Design review: an 80-residue minibinder against a putative 6-carboxy-5,6,7,8-tetrahydropterin synthase

The target is a putative 6-carboxy-5,6,7,8-tetrahydropterin synthase from a prokaryotic dsDNA virus.

Target sequence: MYNIEKKYHFYAGHRNENLNDKCSNLHGHTYYITMQFEFNYNPKTGITFLFSDIDDVVDPIIKQLDHGLLIHNNDPLLKYLNDFMKTEKTSLKLTIMEDVTSAENLCKFIYNKVSEHLPIKKITLQETTSSIVTYEISN

Starting binder sequence: GIVLELKSKDGSARLVFEDDEDDPEMRQLLLAMVLAFFAANPGEVGITEDDVEEIVEAVKRGDSLEEINELIQRLPRKNQ

In silico complex, binder last:
């Protein structure tokens, strides 16, 4: 069994959906990601994972997130932003999430996207120098 | 440090950009976040279509983040 670690980063904006507050806080920062993968090596067949296969799956996911705005699918601002894009013929890069755009949910969102194609065991997302979230499925 | 910070007139809301490179994709993200900020705080600034177009044109012509920030900071003063 092989355990492989891959590191990525991207910059994204998000907002805290405090609907009881008349204000919204918008924050953009760099997210640092560490992914851990478990691969079984079968010495009879010689089959191993390929590093290029990891990047081929993960790089498009990171690229879609990078320099984008993370927004909950029921955020009232989503309609405004969509209307703006049509009216101004300007593309805004949006990542629509099915939950609030917390670090925990973003971490899980990325995990779930990668897990469709790769045997990801664990993901760590660092939002600030002191704010780190780890997501791992356990029994 | 903070590259850009925008606060509502009463200080109850803010937008913050920190520790980033000045490149075309960042300017697009700034545009999206500024639009979201004003849409979330409609009583703060009466953003006109001309104001929005001015910001869009600044992004498109490749103005620096500092120049775009100065433009955005002037918007609240227009609607005092």
């Amino acid at each position: 069994m092989y355990n492989i670690e891959k590191k990525y980063h991207f910059y994204a904006g998000h907002r805290n959906e405090n609907l009881n507050d008349k204000c919204s806080n918008l924050h953009g920062h760099t997210y640092y990601i560490t992914m851990q993968f478990e691969f079984n090596y079968n010495p009879k067949t010689g089959i191993t994972f390929l590093f290029s296969d990891i990047d081929d799956v993960v790089d498009p996911i990171i690229k879609q997130l990078d320099h984008g705005l993370l927004i909950h699918n029921n955020d009232p601002l989503l309609k405004y932003l969509n209307d703006f894009m049509k009216t101004e013929k300007t593309s805004l890069k949006l990542t629509i999430m099915e939950d609030v755009t917390s670090a925990e949910n973003l971490c899980k969102f990325i995990y779930n996207k990668v897990s469709e194609h790769l045997p990801i065991k664990k993901i760590t997302l660092q939002e600030t120098t002191s704010s780190i979230v780890t997501y791992e499925i356990s029994n | 440090g903070i590259v850009l910070e925008l606060k509502s007139k009463d200080g109850s809301a803010r937008l913050v950009f920190e520790d980033d490179e000045d490149d075309p994709e960042m300017r697009q993200l700034l545009l999206a976040m500024v639009l979201a900020f004003f849409a979330a705080n409609p009583g703060e600034v009466g953003i006109t279509e001309d104001d929005v177009e001015e910001i869009v044109e600044a992004v498109k012509r490749g103005d620096s983040l500092e120049e775009i920030n100065e433009l955005i900071q002037r918007l609240p003063r227009k609607n005092q």

The structures and the effects of every mutation were computed, the effects from scores of the modelled interface, and nothing here was measured by experiment.

The first design combined D19L, I47L and K60R, and it came out ahead of the starting design in the prediction. In the binder's second strand, Asp19 had only grazed the target's Tyr11, while Leu19 packed against it. On the second helix, Lys60 had sat loosely near the target's Thr90, and Arg60 formed a salt bridge with the target's Glu88. Position 47, in a loop, had no steady target contact before or after. A greasy partner for Tyr11 and a positive charge that reaches Glu88 probably both suit this surface, but the three mutations were not separated. All three were carried forward in the new current lead.

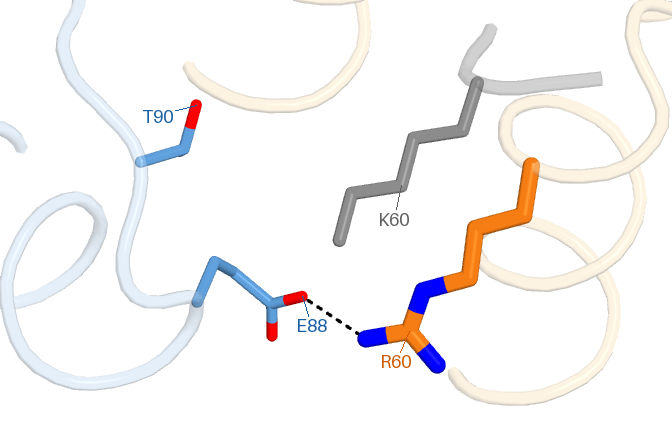
Close-up of K60R, with the old side chain in gray, the new one in orange and the target's Glu88 and Thr90 in blue. Only one of the repeated predictions is pictured each time, with dashes for its possible hydrogen bonds; the text goes by what most predictions agree on, which may be fewer bonds.

Next came E18D, E25K and M26S together, and this design fell behind the current lead in the prediction. In the lead, the binder's Glu18 lightly touched the target's Tyr11 and Gly28, Glu25 packed on the target's His67, and Met26 lay against both Tyr11 and His67. The model could not place the new design with confidence, so there are no new contacts to compare. Serine is small and polar, and likely a poor stand-in for methionine beside two rings, though the other two mutations may share the blame. The lead stayed as it was.

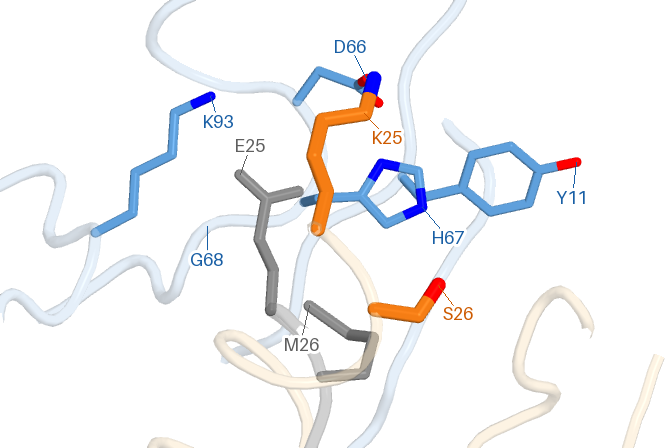
Close-up of E25K and M26S near the target's Tyr11, Asp66, His67, Gly68 and Lys93.

R14P was then tried alone, and the prediction put it behind. Arg14, in the binder's second strand, had made light contact with the target's Lys22, Ser24 and Asn25. No trustworthy placement came back for the proline version. Proline has no backbone N–H to offer and fits poorly within a strand, which probably accounts for the drop. Arg14 was kept.

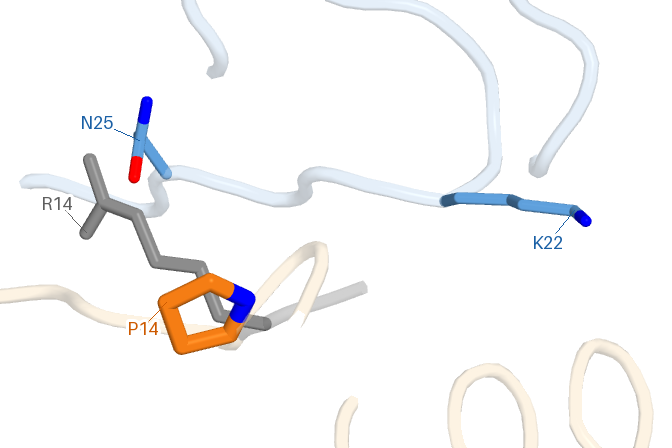
Close-up of R14P, laid onto the earlier design's pose, with the target's Lys22 and Asn25.

With F17R, E25Q and M33I made together, the design came out far behind. The binder's Phe17 had packed on the target's Leu26, Glu25 on His67, and Met33, on the first helix, on Leu26 and Leu81. Here too the modelled pose was too uncertain to read. A charged arginine in place of Phe17 against Leu26 is a plausible cause, but the trio cannot be untangled. The current lead did not change.

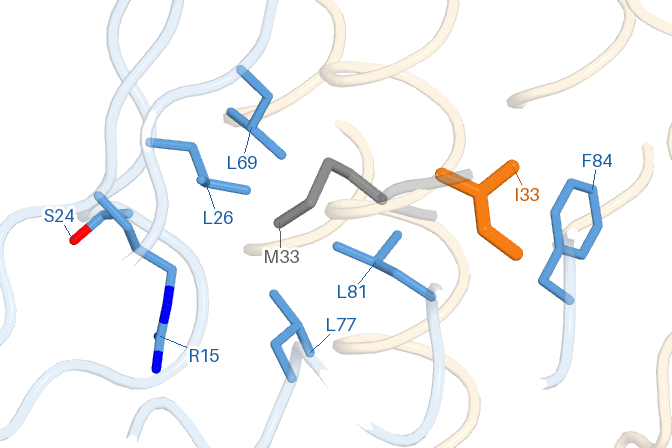
Close-up of M33I among the target's Arg15, Ser24, Leu26, Leu69, Leu77, Leu81 and Phe84.

E25G followed as a single mutation, and it too was far behind in the prediction. It removed the whole side chain that had packed on the target's His67, and the model no longer settled on a confident interface. Glycine also makes a helix more flexible, so the loss may come from the helix as much as from the missing contact. Glu25 remained in the lead.

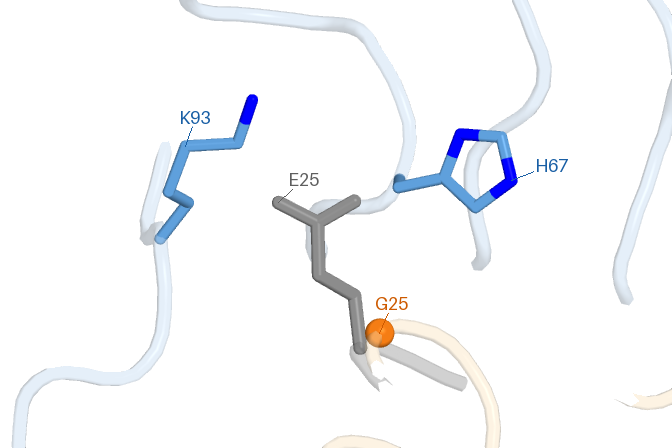
Close-up of E25G, with the target's His67 and Lys93.

A13L, M33P and A40G formed the next design, which the prediction placed far behind. Ala13, in a loop of the binder, had only brushed the target's Cys23. Met33 had packed on Leu26 and Leu81, and Ala40 on Tyr80. None of the new contacts could be modelled reliably. Proline disrupts helices, so M33P is the likeliest culprit, though it was not tested alone. All three original residues stayed.

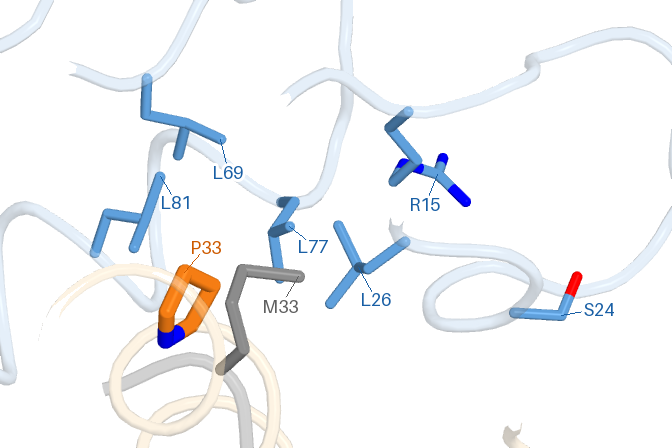
Close-up of M33P among the target's Arg15, Ser24, Leu26, Leu69, Leu77 and Leu81.

The combination of L29N, L31I and V56L also landed far behind the lead. On the binder's first helix, Leu29 had packed on the target's Leu69 and Leu31 on its Phe84, while Val56 on the second helix had no steady contact. The new pose was again not confident. Polar asparagine facing Leu69 looks unfavorable, but the design does not show how much each mutation contributed. The lead kept its leucines and Val56.

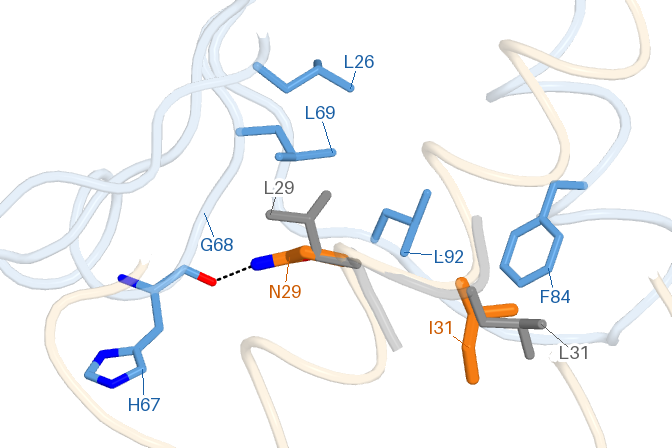
Close-up of L29N and L31I, with the target's Leu26, His67, Gly68, Leu69, Phe84 and Leu92.

A39M, made alone, came out behind. This time the interface was modelled clearly, and both the old alanine and the new methionine packed on the target's Tyr80. The listed contacts therefore do not explain the result; the extra bulk may simply be hard to accommodate. Ala39 was retained.

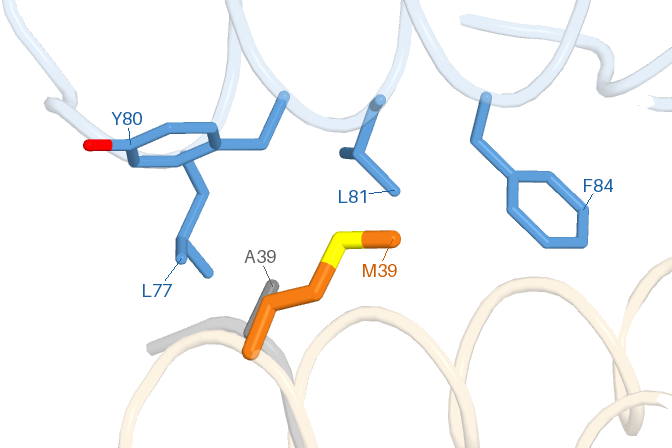
Close-up of A39M, with the old binder laid onto the new pose, and the target's Leu77, Tyr80, Leu81 and Phe84.

Q28K was another single mutation, and in the prediction it moved far ahead. Gln28, on the binder's first helix, had scarcely met the target's Thr90 and Leu92. The side chain of Lys28 hydrogen-bonded to Thr90 and to the backbone of Ser91. Elsewhere, the binder's Asp23 now packed on the target's His67 and its Glu44 formed a salt bridge with Lys22, while Glu25 let go of His67. A longer, positively charged side chain seems well suited to this polar loop. Q28K joined the current lead.

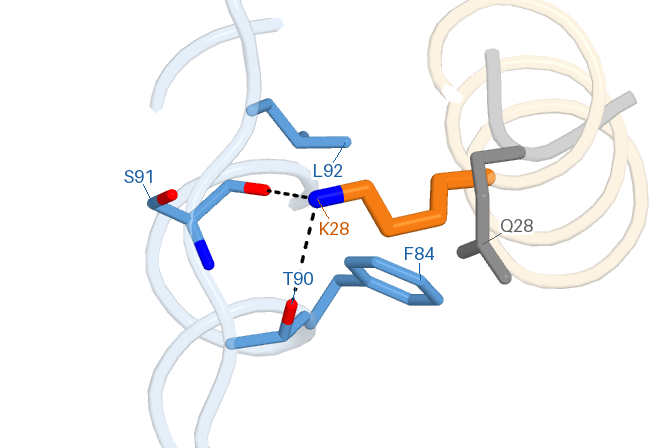
Close-up of Q28K, with the target's Phe84, Thr90, Ser91 and Leu92.

Against this lead, F17Q, A36R and N41R were made together, and the design dropped far behind. Phe17 had packed on the target's Leu26, Ala36 on its Tyr80, and Asn41 had lightly touched Lys22. The model gave no dependable picture of the replacements. Arginine at 41 would bring a second positive charge near Lys22, one possible reason among several. No mutation was kept.

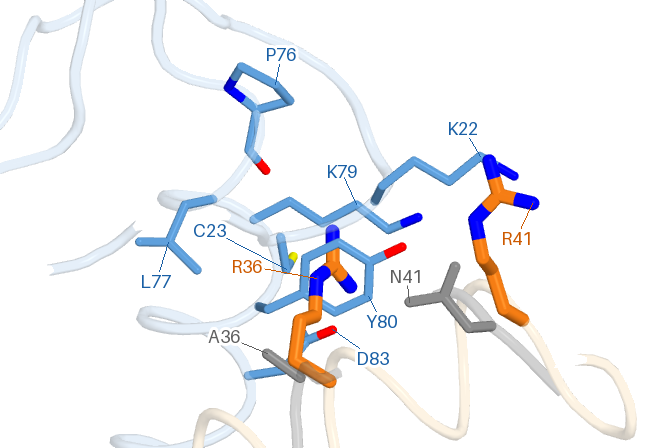
Close-up of A36R and N41R, laid onto the earlier design's pose, with the target's Lys22, Cys23, Pro76, Leu77, Lys79, Tyr80 and Asp83.

R14N, A36L and A40V came next, and the prediction again put the design far behind. Some contacts grew: Asn14 hydrogen-bonded to the target's Asn25 and paired by backbone with Leu26, and Leu36 packed on Leu77, Tyr80 and Leu81. Val40, however, barely met Leu77 where Ala40 had packed on Tyr80, and the binder's Lys28 lost its hydrogen bond to Thr90. The added bulk on the helix may have cost more than it gained, but the mutations were not isolated. The lead was unchanged.

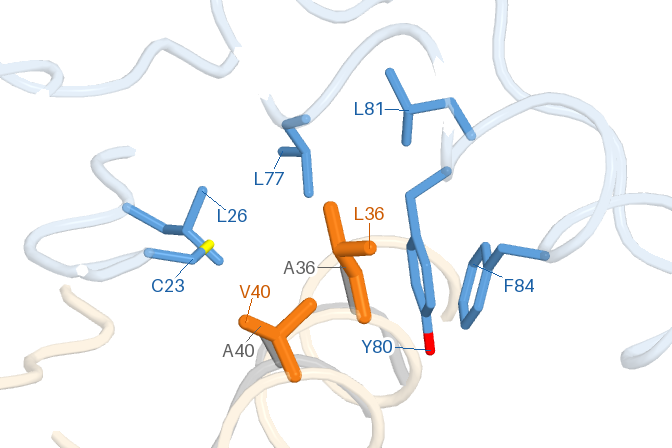
Close-up of A36L and A40V, with the old binder laid onto the new pose, and the target's Cys23, Leu26, Leu77, Tyr80, Leu81 and Phe84.

The trio I2V, D20S and N41W came out ahead. Position 2 made no steady target contact in either form. Asp20 had packed on the target's Tyr11, whereas Ser20 met it with a backbone hydrogen bond. Trp41 packed on Lys22, Cys23 and Leu77, where Asn41 had made only slight contact with Lys22. The binder's Arg14 also gained a salt bridge with the target's Asp21, and its Glu18 a hydrogen bond to His27. The large aromatic surface of tryptophan is a likely contributor, although the credit cannot be divided. All three mutations entered the current lead.

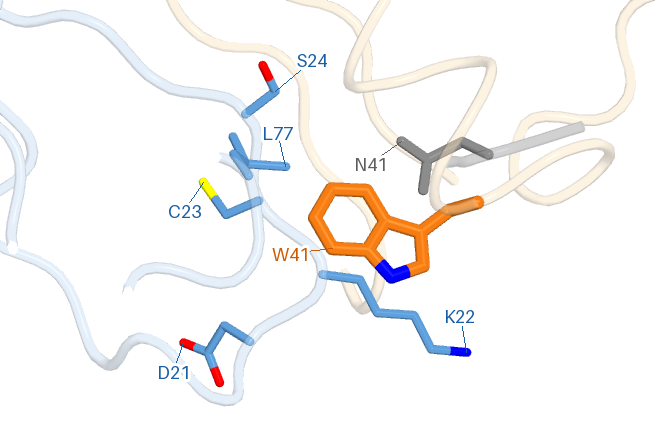
Close-up of N41W, with the target's Asp21, Lys22, Cys23, Ser24 and Leu77.

L29P was tested alone on this lead and finished far behind in the prediction. Leu29 had packed on the target's Gly68, Leu69 and Leu92; Pro29 kept only Leu69. The binder also lost the Arg14 salt bridge with Asp21 and the packing of Glu21 on Tyr11. Proline probably disturbed the helix, besides offering less greasy surface. Leu29 stayed.

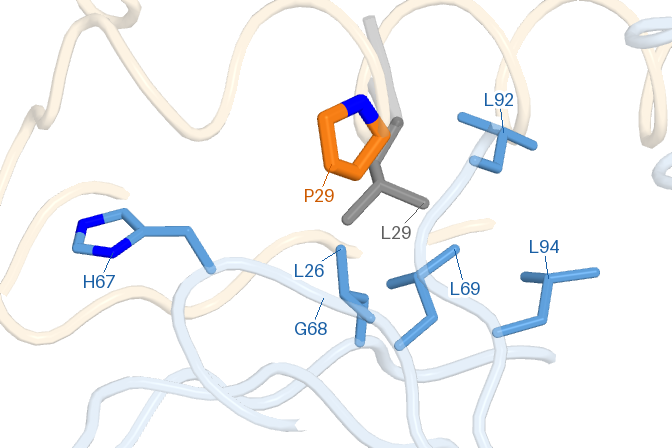
Close-up of L29P, with the target's Leu26, His67, Gly68, Leu69, Leu92 and Leu94.

F17L, also a single mutation, came out behind. Phe17 had packed on the target's Asn25 and Leu26, and Leu17 held on to Leu26 alone. The smaller side chain, without an aromatic ring, probably covers less of this strand. The lead kept Phe17.

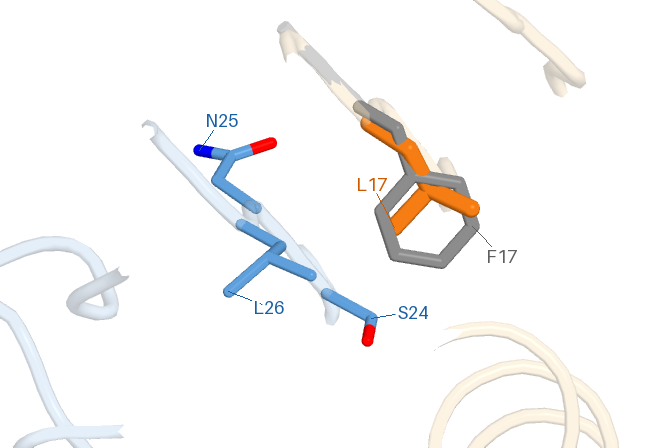
Close-up of F17L, with the target's Ser24, Asn25 and Leu26.

For F17Y, D23L and A32G together, the prediction was far behind. Tyr17 lost Asn25 but kept Leu26. Leu23 packed on the target's His67, replacing the hydrogen bond made by Asp23, and Gly32 only skimmed Leu81 and Phe84 where Ala32 had packed on Phe84 and Leu92. The binder's Arg14 also lost its salt bridge with Asp21. Swapping a polar contact with His67 for a greasy one may have hurt, but no single cause stands out. Nothing was carried forward.

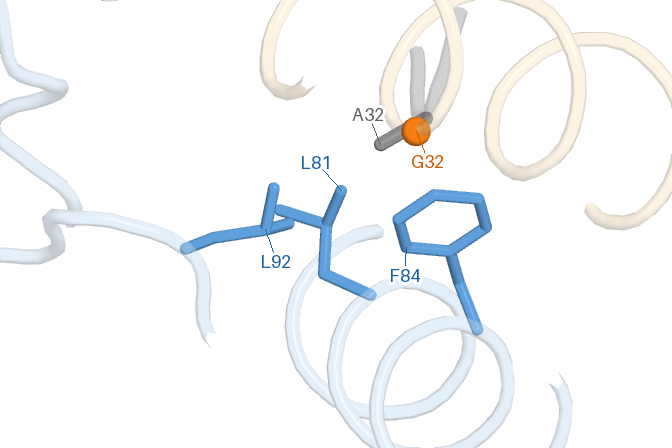
Close-up of A32G, with the target's Leu81, Phe84 and Leu92.

The design with R14L, K28E and F37M was likewise far behind. Leu14 gave up the salt bridge with the target's Asp21 and the backbone pairing with Lys22 and Ser24. Glu28 still hydrogen-bonded to Thr90 but no longer to the backbone of Ser91. Met37 kept the packing of Phe37 on Ser24 and added Leu77. Losing arginine's charge opposite Asp21 is a reasonable partial explanation. The original three residues remained.

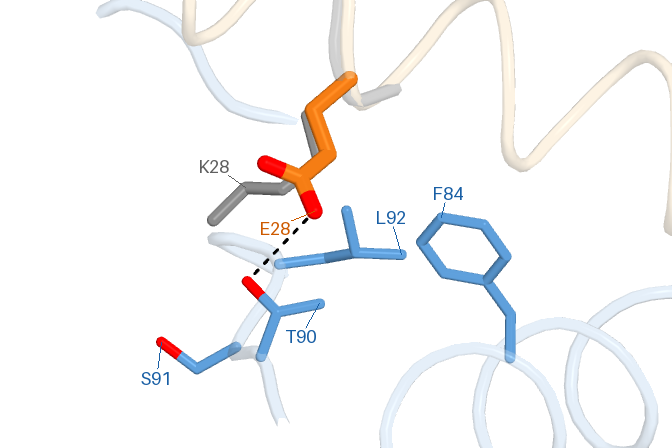
Close-up of K28E, with the target's Phe84, Thr90, Ser91 and Leu92.

S20D, E21L and W41Q were made together and came out far behind. Ser20 and Glu21 had each made a backbone hydrogen bond to the target's Tyr11, and both contacts disappeared. Gln41 packed only on Cys23, without Lys22 or Leu77, and the Arg14 salt bridge with Asp21 was lost as well. Glutamine's smaller, polar side chain probably covers this patch less well than tryptophan, though the lost Tyr11 contacts may matter equally. The lead held.

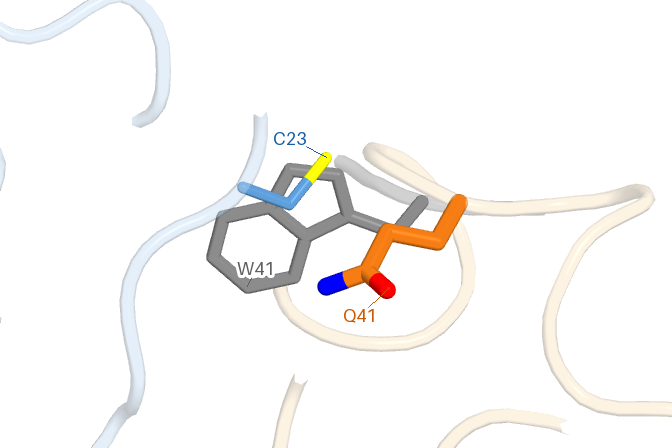
Close-up of W41Q, with the old binder laid onto the new pose, and the target's Cys23.

A13L, E18T and F37H made up a further design, and it ended far behind. Leu13 packed on the target's Lys22 and Cys23, more than Ala13 had managed, and His37 added Leu77 to the contact with Ser24. Thr18 kept the backbone pairing with Leu26 and Gly28 but lost the side-chain contacts of Glu18 with His27. Threonine is shorter and uncharged, which may explain that loss; the Arg14 salt bridge with Asp21 also vanished. The current lead was left standing.

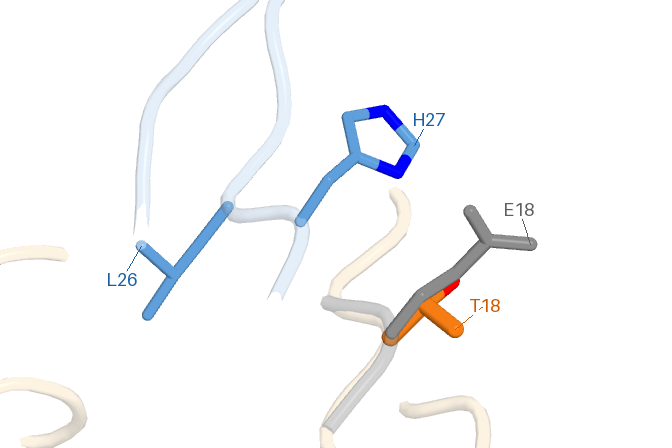
Close-up of E18T, with the target's Leu26 and His27.

The best design overall is therefore the one completed by I2V, D20S and N41W, which also carries D19L, I47L, K60R and Q28K. The prediction places it far ahead of the starting design.

Final binder sequence: GVVLELKSKDGSARLVFELSEDDPEMRKLLLAMVLAFFAAWPGEVGLTEDDVEEIVEAVRRGDSLEEINELIQRLPRKNQ

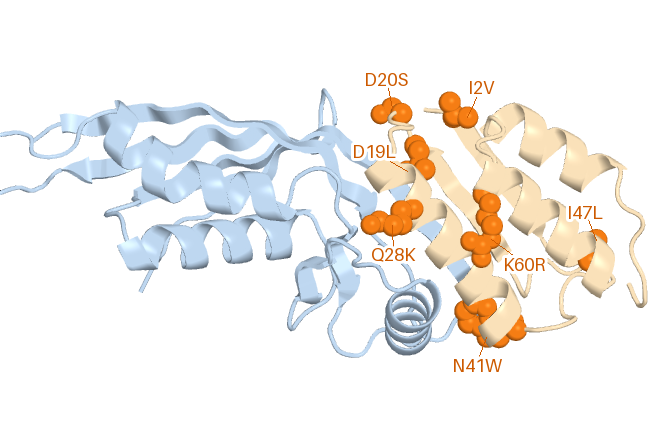
The whole final complex, with the target in pale blue, the binder in pale orange and the side chains that differ from the start as orange spheres.

What the predictions favor for this target is a binder strand paired with the target's strand at residues 22 to 28, and a helix laid over its greasy patches. In the strand, position 14 favors arginine, which can meet Asp21; proline there was behind on its own. Position 17 favors phenylalanine, since even leucine alone was behind. Glu18 suits His27, though its replacements were tried only in groups, and leucine at 19 suits the area around Tyr11 and Leu26.

On the first helix, position 28 gives the clearest lesson: lysine, reaching Thr90 and Ser91, was far ahead of glutamine. Position 29 wants leucine against Gly68, Leu69 and Leu92, and proline should be avoided there. Methionines at 26 and 33 make useful greasy contacts, with their replacements tested only in combination. Alanine is favored over methionine at 39, and small residues look prudent at 36 and 40, where the evidence is mixed with other mutations. Glu25 is best left alone: glycine was far behind, yet the final design no longer relies on its contact with His67, so the reason remains open.

At the edges, tryptophan at 41 over Lys22, Cys23 and Leu77, and arginine at 60 facing Glu88, both belong to designs that came out ahead, but neither was isolated. The predictions advise against breaking the strand or helix with proline, and against giving up the aromatic ring at 17. Extra contacts alone are a poor guide, because several designs gained some and still came out behind.